Client: A phenylalanine on one of the target's loops touches both the second and third helices of my 75-residue minibinder. The target is an oxidoreductase from Actinomycetes.

Target sequence: MPTHSNAQLAGRTAIVTGAGRGIGESIAVTLADRGAEVMVVGRSLEPLNATVAAIEAKGGQAFAVPADISTSADVAVAVEAAMRRWGRIDVLVNNAAIFDEPPFFDLDEETFSTTFGINVTGTFLLSQAVARHMAAAGKGSIVHISSIDALGADGPFTAYTATKAAVVSLARTMTMELAPLGIRVNCVAPGFVNTDMVHKTSTPNVLDHMLNDFTRVPMRRLVEPEEIGAAVAFLASDDASAITGINLVVDGGLTSNLFVMETLPEPMIPLGENS

Starting binder: MDEEQQEVIEELTEEVIETLREEGFSEEEVEFYVREMTFLIIRMFDFNEDGDVKPENLRKLVKYLIRQIIAMRKQ

The predicted pose of the binder on its target:
Amino acid sequence: MPTHSNAQLAGRTAIVTGAGRGIGESIAVTLADRGAEVMVVGRSLEPLNATVAAIEAKGGQAFAVPADISTSADVAVAVEAAMRRWGRIDVLVNNAAIFDEPPFFDLDEETFSTTFGINVTGTFLLSQAVARHMAAAGKGSIVHISSIDALGADGPFTAYTATKAAVVSLARTMTMELAPLGIRVNCVAPGFVNTDMVHKTSTPNVLDHMLNDFTRVPMRRLVEPEEIGAAVAFLASDDASAITGINLVVDGGLTSNLFVMETLPEPMIPLGENS
Amino acid sequence: MDEEQQEVIEELTEEVIETLREEGFSEEEVEFYVREMTFLIIRMFDFNEDGDVKPENLRKLVKYLIRQIIAMRKQ
């Protein structure tokens, strides 16, 4: 029984990967708030159970499946669980990814390959398995979580950024083949998001900057995790019925700025003086 | 992020602060670069499914950043 005013996804079934923490948890909670039943997927059961508990505490429905989507065997386990519970899969959100690498000259072949194996191959394998069921039903929505790093570099992150560009490109190819089958495929690209990590790792001065006047971002603030969830919910819904193959950037305007007076310590236009 | 990872981040933050002070950076400059380091670290943890970033990769990232910061000032 959804308890929220927006039943945009009422009666829908959704798989969310990487759902035990961070953005993935917020996506799962948001889809459930909008009326979807959610299967939360990740490698560790304890964080997934916490996400399920948060959804159920708000009157939503969810269940957890521990799985490593980089393997065909675990993909099959996850899809079988969804099909046994629901008999259909309406929405797939590919959020699971790894991001753990040294700078360019220290990056070894194993780390590069593992990053692609999880971020690209895993996304492909789960999407393929789920899309077979969506195609049989003639309906589906797949959302890949990309990144602003698909569009530009924000650090020495060779493997990760390459995988996020690959994911955006994958959505286009999937659109060509899957749209005639009633399946839409889109990406959401987060910018800098106000997660628990921001609060756990920031010194007081860094936290104040990010929360109150984040000058790197045109909106002057972090994106809220719920704003990522809302974008995903929109792309999953029938309101997005003619939208497929896009990369929807949710970054507060960050990547729209091609010229940067980036070192100014104060706004170029004083805030609040025009009100 | 577990207690060991948090201790590594705190140690690396202190290393950045001490190194930049020794190189003659002002306190305002040090604060700015600590913020930049913090952004990159947060992204690695937030976009890693398990939240399990290897301490050695964090050390290599910070070492790289310090080198870049110092090199930019000498221009």
């Amino acid at each position: 029984m959804p308890t929220h005013s927006n039943a945009q996804l009422a009666g829908r079934t959704a798989i969310v990967t990487g759902a035990g923490r961070g953005i993935g948890e917020s996506i799962a909670v948001t889809l459930a708030d909008r009326g979807a039943e959610v299967m939360v997927v990740g490698r560790s059961l304890e964080p997934l159970n916490a996400t399920v508990a948060a959804i159920e505490a708000k009157g939503g429905q969810a269940f957890a499946v521990p799985a490593d989507i980089s393997t065909s065997a675990d993909v099959a386990v996850a899809v079988e669980a969804a099909m046994r519970r629901w008999g259909r899969i309406d929405v797939l959100v590919n959020n699971a990814a790894i991001f753990d690498e040294p700078p360019f000259f220290d990056l070894d072949e194993e780390t590069f390959s593992t990053t692609f194996g999880i971020n690209v191959t895993g996304t492909f394998l789960l999407s393929q398995a789920v899309a077979r069921h969506m195609a049989a039903a003639g309906k589906g929505s797949i959302v890949h979580i990309s990144s602003i790093d698909a569009l530009g570099a924000d650090g020495p992150f060779t493997a990760y950024t390459a995988t996020k560009a690959a994911v955006v490109s994958l959505a286009r190819t999937m659109t060509m083949e899957l749209a005639p089958l009633g399946i839409r495929v889109n990406c959401v690209a987060p910018g800098f998001v106000n997660t628990d990590m921001v609060h756990k790792t920031s010194t007081p001065n860094v936290l104040d900057h990010m929360l109150n006047d984040f000058t790197r971002v045109p909106m002057r603030r972090l994106v809220e995790p719920e704003e990522i969830g809302a974008a995903v919910a929109f792309l999953a819904s029938d309101d997005a019925s003619a939208i497929t193959g896009i990369n929807l950037v949710v970054d507060g305007g960050l990547t729209s700025n091609l010229f940067v007076m980036e070192t100014l310590p104060e706004p170029m236009i004083p805030l609040g003086e025009n009100s | 992020m577990d207690e060991e990872q948090q201790e590594v981040i705190e140690e690396l933050t202190e290393e950045v602060i001490e190194t930049l002070r020794e190189e003659g950076f002002s306190e305002e400059e040090v604060e700015f670069y600590v913020r930049e380091m913090t952004f990159l670290i947060i992204r690695m943890f937030d976009f890693n499914e398990d939240g399990d970033v290897k301490p050695e990769n964090l050390r290599k990232l910070v070492k790289y950043l310090i080198r870049q910061i110092i090199a930019m000032r000498k221009q």

What surrounds that residue?

Consultant: That is Phe157, which meets binder Leu40, Met44 and Leu61. The binder's second helix also lies against target Met197, Val198, Met210 and Phe214, and its Arg43 pairs with target Asp149 and Asp154. These structures and all the outcomes, however plausible, are computed rather than measured. Each trial modifies the best design so far, the reference.

Client: What does L40N+I42K+M44Q+L61S do?

Consultant: Predicted binding is far weaker, and no reliable complex emerges. Polar side chains replace the three residues on target Phe157, while lysine replaces the isoleucine against Met197 and Val198. Losing so much hydrophobic packing is a likely cause, though no single substitution can be blamed.

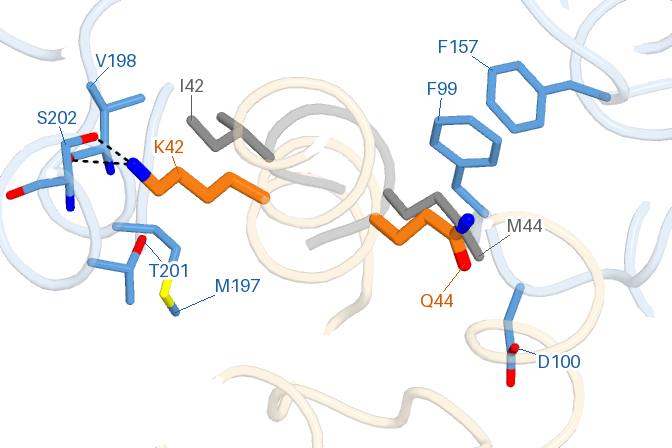
I42K and M44Q near target Phe99, Phe157, Met197 and Val198, with old side chains gray, new ones orange and target residues blue. Here and below, any dashes link polar atoms that lie close in one sampled model; the text goes by what most predictions agree on, which may be fewer bonds.

Client: And I42A alone?

Consultant: It is expected to reduce affinity. Alanine still touches target Met197 and Val198, but probably fills the space less well. Nearby, binder Thr38 loses target Val206, and binder Arg43 loses its hydrogen bond to Ser147.

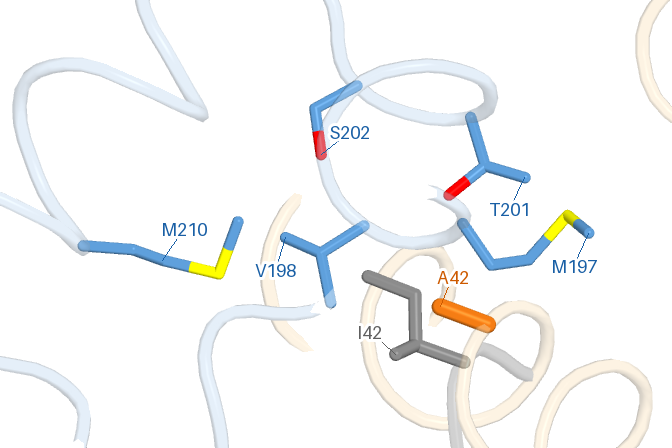
I42A beside target Met197, Val198 and Met210.

Client: How about T38G+L40R+L61T?

Consultant: This scores below the reference. Glycine gives up threonine's packing on target Ser202 and Val206, and binder Thr61 keeps Pro156 but loses Phe157. Binder Arg40 hydrogen-bonds to the backbone of target Asp154, yet sits near the like-charged Arg216, which may offset that gain.

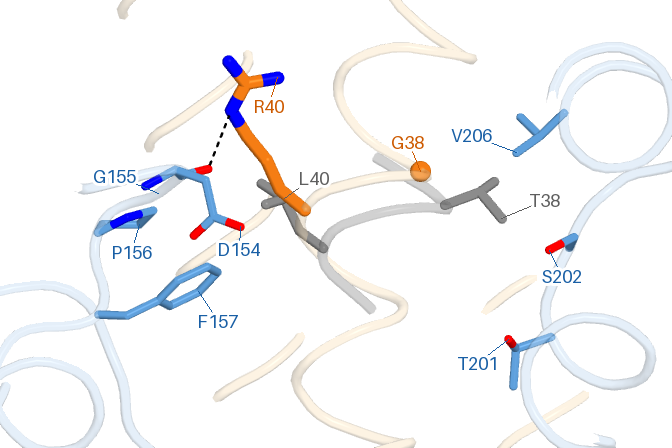
L40R and T38G with target Asp154, Phe157, Ser202 and Val206.

Client: What about E36D+L40P+I42A+R43K?

Consultant: The set is predicted to weaken binding. Binder Asp36 preserves the salt bridge to target Arg216, and Lys43 those to Asp149 and Asp154. Pro40 still touches target Phe157, but proline may strain the helix, and I42A is already unfavorable alone.

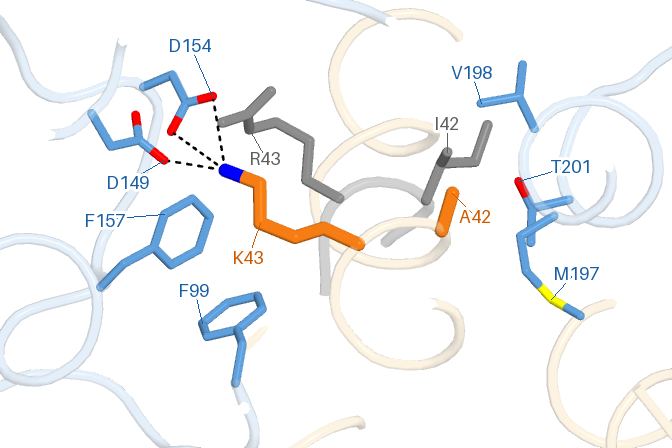
R43K and I42A with target Asp149, Asp154, Met197 and Val198.

Client: What happens with F39M?

Consultant: Predicted binding is stronger. The phenylalanine in helix two rests on target Met210 and Phe214. Methionine keeps both and also reaches Phe192 and Arg216, suggesting that a flexible chain fits this largely hydrophobic patch better than a rigid ring. This design becomes the reference.

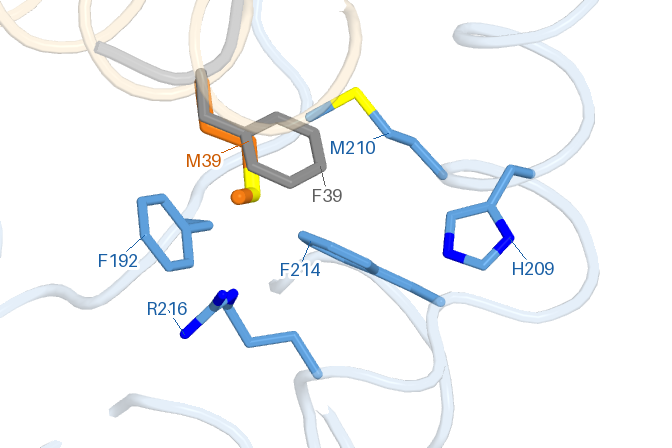
F39M among target Phe192, Met210, Phe214 and Arg216.

Client: And R43K by itself?

Consultant: It scores about level with the reference and is not adopted. Lysine loses arginine's hydrogen bonds to target Ser147 and the Gly191 backbone, but retains the salt bridges to Asp149 and Asp154 and leans on Phe99. Those hydrogen bonds appear dispensable.

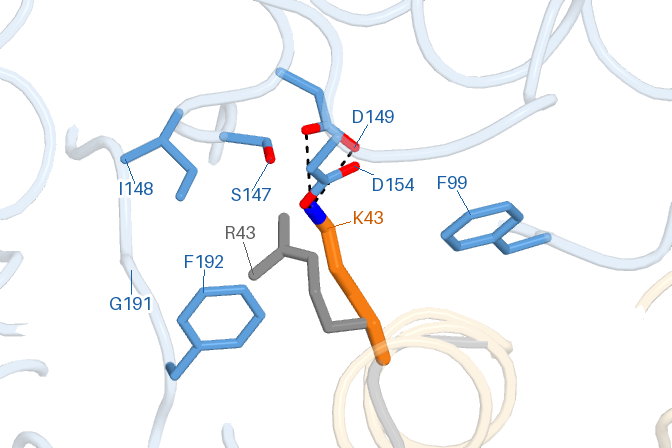
R43K with target Phe99, Ser147, Asp149, Asp154 and Gly191.

Client: How does L40A+F45L+L61M fare?

Consultant: It is computed to be unfavorable. Binder Leu45 keeps the phenylalanine's contacts with target Arg21 and Met197. However, Ala40 loses target Asp154 and Gly155 and only grazes Phe157, while Met61 holds Pro156 alone. Thinner coverage of Phe157 is a plausible explanation.

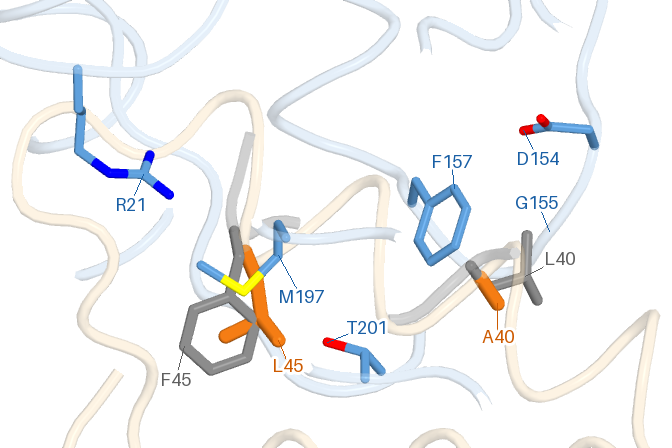
F45L and L40A with target Arg21, Asp154, Phe157 and Met197.

Client: What of T38K+F45H+K54A?

Consultant: Predicted binding is essentially unchanged, so the reference stays. Binder Lys38 trades packing on target Ser202 and Val206 for contact with Thr201, including a hydrogen bond to its backbone. His45 adds a hydrogen bond to target Arg21, while Ala54 keeps its backbone bond to Asp100 but loses the packing. Gains and losses may cancel.

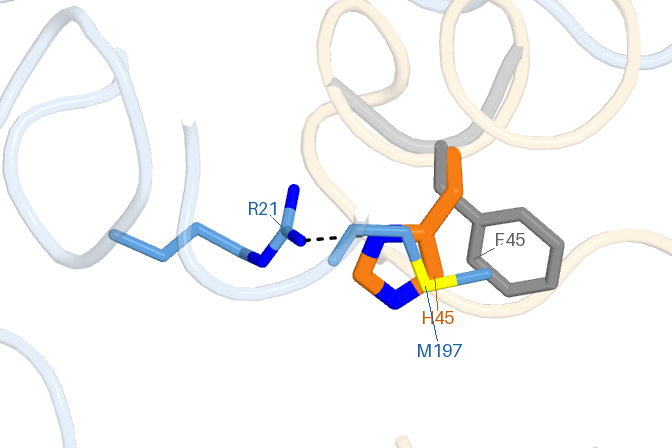
F45H beside target Arg21 and Met197.

Client: And E31H+I42K+R43S+G51R?

Consultant: That scores far below the reference, with no dependable binding arrangement. Lysine again replaces the isoleucine on target Met197 and Val198, and serine is probably too short to reach arginine's partners. Binder Glu31 and Gly51 have only limited contact beforehand, with target Asn205 and Arg21. The individual effects cannot be separated.

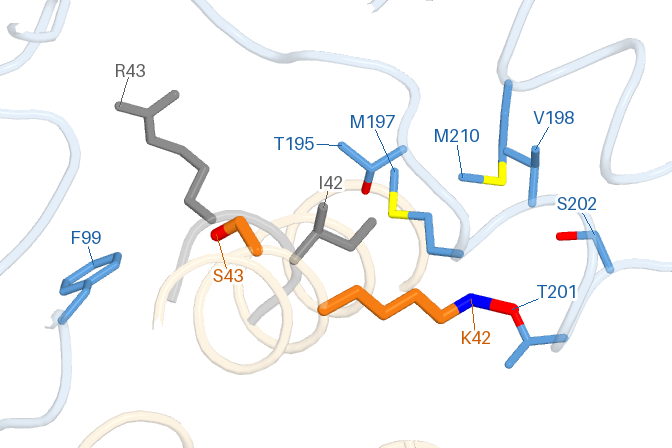
R43S and I42K near target Phe99, Met197 and Val198.

Client: What does V34A+F45Y+D50H+K60G give?

Consultant: It is expected to lower affinity. Binder His50 keeps a hydrogen bond to the target's Arg43 but lacks aspartate's salt bridge. Gly60 abandons target Pro102 and Asp106 and may loosen helix three. Ala34 loses valine's faint contact with target Thr203 and Val206, while Tyr45 behaves much like phenylalanine.

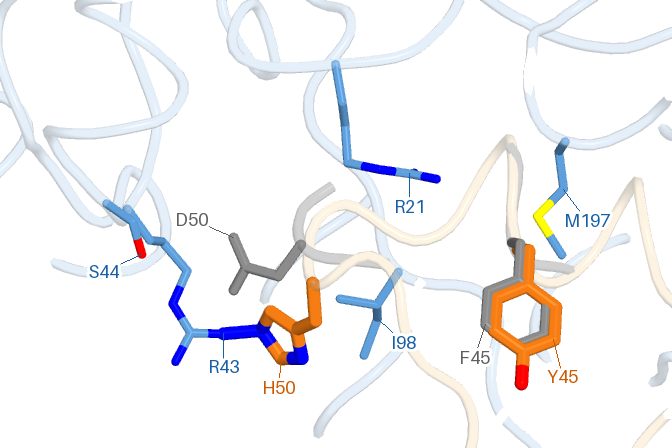
D50H and F45Y with target Arg21, Arg43 and Met197.

Client: How about E31Q+K60H+L61S+Y64F?

Consultant: Predicted binding is much weaker. Binder Ser61 loses target Phe157 and merely brushes Pro156, and His60 shifts from Pro102 and Asp106 to Pro103. Gln31 lets go of target Asn205, whereas Phe64 keeps tyrosine's partners. A looser hold by helix three may account for the drop.

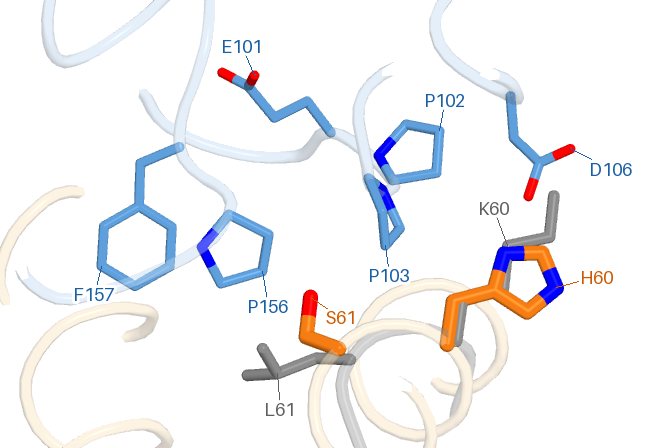
K60H and L61S with target Pro102, Pro103, Asp106, Pro156 and Phe157.

Client: And E28K+R35K+M44R+E49I?

Consultant: These are predicted to weaken binding sharply, leaving no trustworthy complex to inspect. Arginine puts a charge where binder Met44 meets target Phe99 and Phe157. Isoleucine removes the polar side chain of Glu49, which hydrogen-bonds to the backbone of target Arg43. Either could outweigh any relief from removing binder Glu28 near target Glu266. The effect of R35K, beside target Val206 and His209, is unclear.

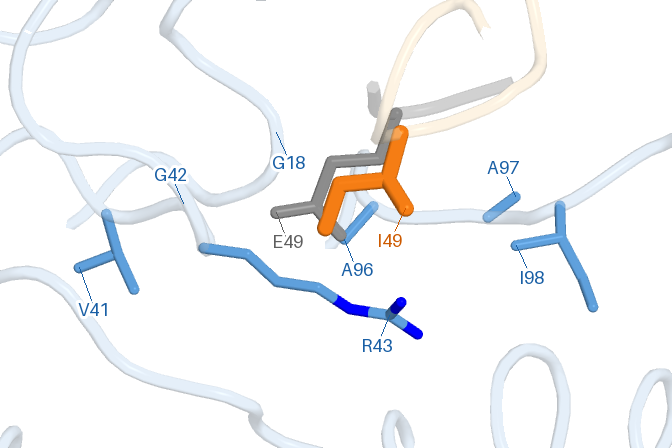
E49I near target Gly18, Gly42, Arg43 and Ala97.

Client: What about E31L+V34E+R43M+F47A?

Consultant: Together they are expected to enhance affinity, and they form the new reference. Binder Leu31 extends from target Asn205 onto Val206 and His209, and Glu34 gains a hydrogen bond to Thr203. Met43 gives up the salt bridges but packs on target Asp154 and Phe192, while Ala47 keeps Phe99 and Tyr160 and loses Ile23 and Pro190. Burying charge is costly, so methionine may sacrifice less than it seems, but no substitution earns the credit alone.

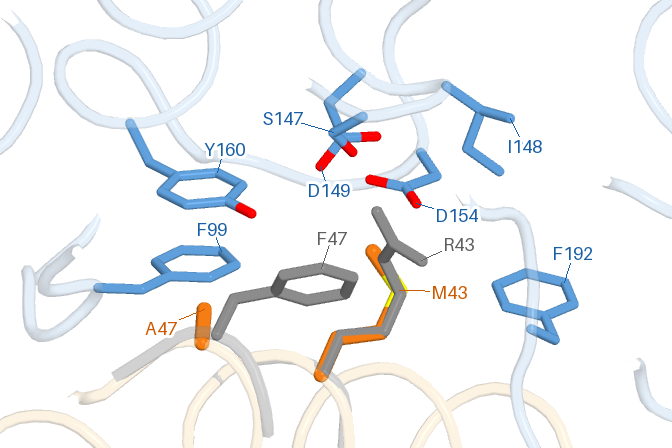
R43M and F47A with target Phe99, Asp149, Asp154, Tyr160 and Phe192.

Client: And R35A+T38Q+F45L?

Consultant: This scores above the reference and is carried forward. Binder Gln38 hydrogen-bonds to both the backbone and side chain of target Thr201 while retaining Ser202 and Val206. Ala35 loses most of arginine's packing, its hydrogen bond to target Thr215 and its salt bridge to Glu262, but removes a positive charge near Arg216. Leu45 preserves the contacts with target Arg21 and Met197. Added hydrogen bonding and reduced repulsion could both contribute.

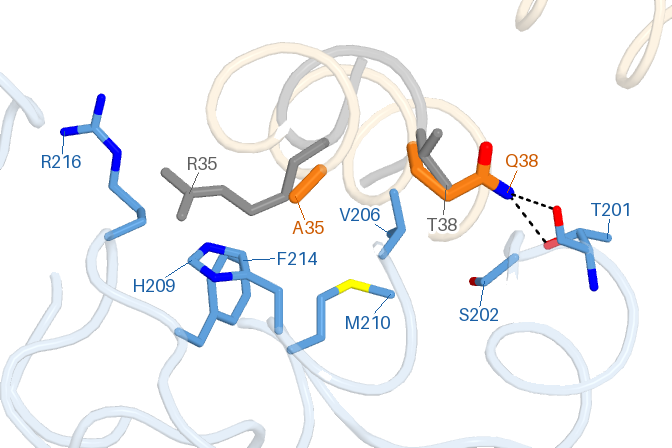
R35A and T38Q with target Thr201, Ser202, Val206 and Arg216.

Client: Which design is best overall?

Consultant: That last one, combining E31L+V34E+R35A+T38Q+F39M+R43M+F45L+F47A. Its predicted binding is far stronger than the starting design's, and its interface is modelled with confidence.

Final binder: MDEEQQEVIEELTEEVIETLREEGFSEEEVLFYEAEMQMLIIMMLDANEDGDVKPENLRKLVKYLIRQIIAMRKQ

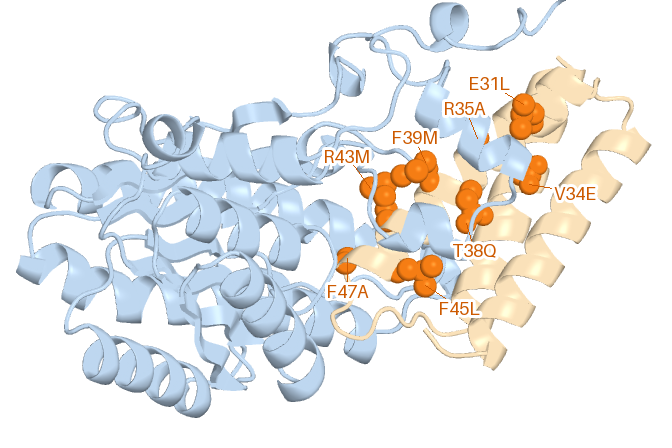
The final complex, with the target pale blue, the binder pale orange and side chains that differ from the start as orange spheres.

Client: So what does this target want from a binder?

Consultant: The predictions favor hydrophobic packing with well-placed polar contacts around it. Single substitutions give the clearest evidence: flexible methionine at binder position 39, against target Phe192, Met210 and Phe214, and isoleucine over alanine at 42, against Met197 and Val198.

Combined substitutions support keeping binder Leu40, Met44 and Leu61 around target Phe157, along with Glu49, Asp50 and Lys60. The best design also has leucine at 31 and hydrogen-bonding side chains at 34 and 38, facing target Thr203 and Thr201. Position 43 accepts arginine, lysine or, alongside other changes, methionine, so its charge seems optional. Small residues are tolerated at 35 and 47 in the combinations tried.

The predictions argue against shrinking the binder's hydrophobic side chains at 40, 42, 44 and 61 or making them polar. Proline or glycine within the contacting helices and positive charge near target Arg216 also look risky, although none is tested alone.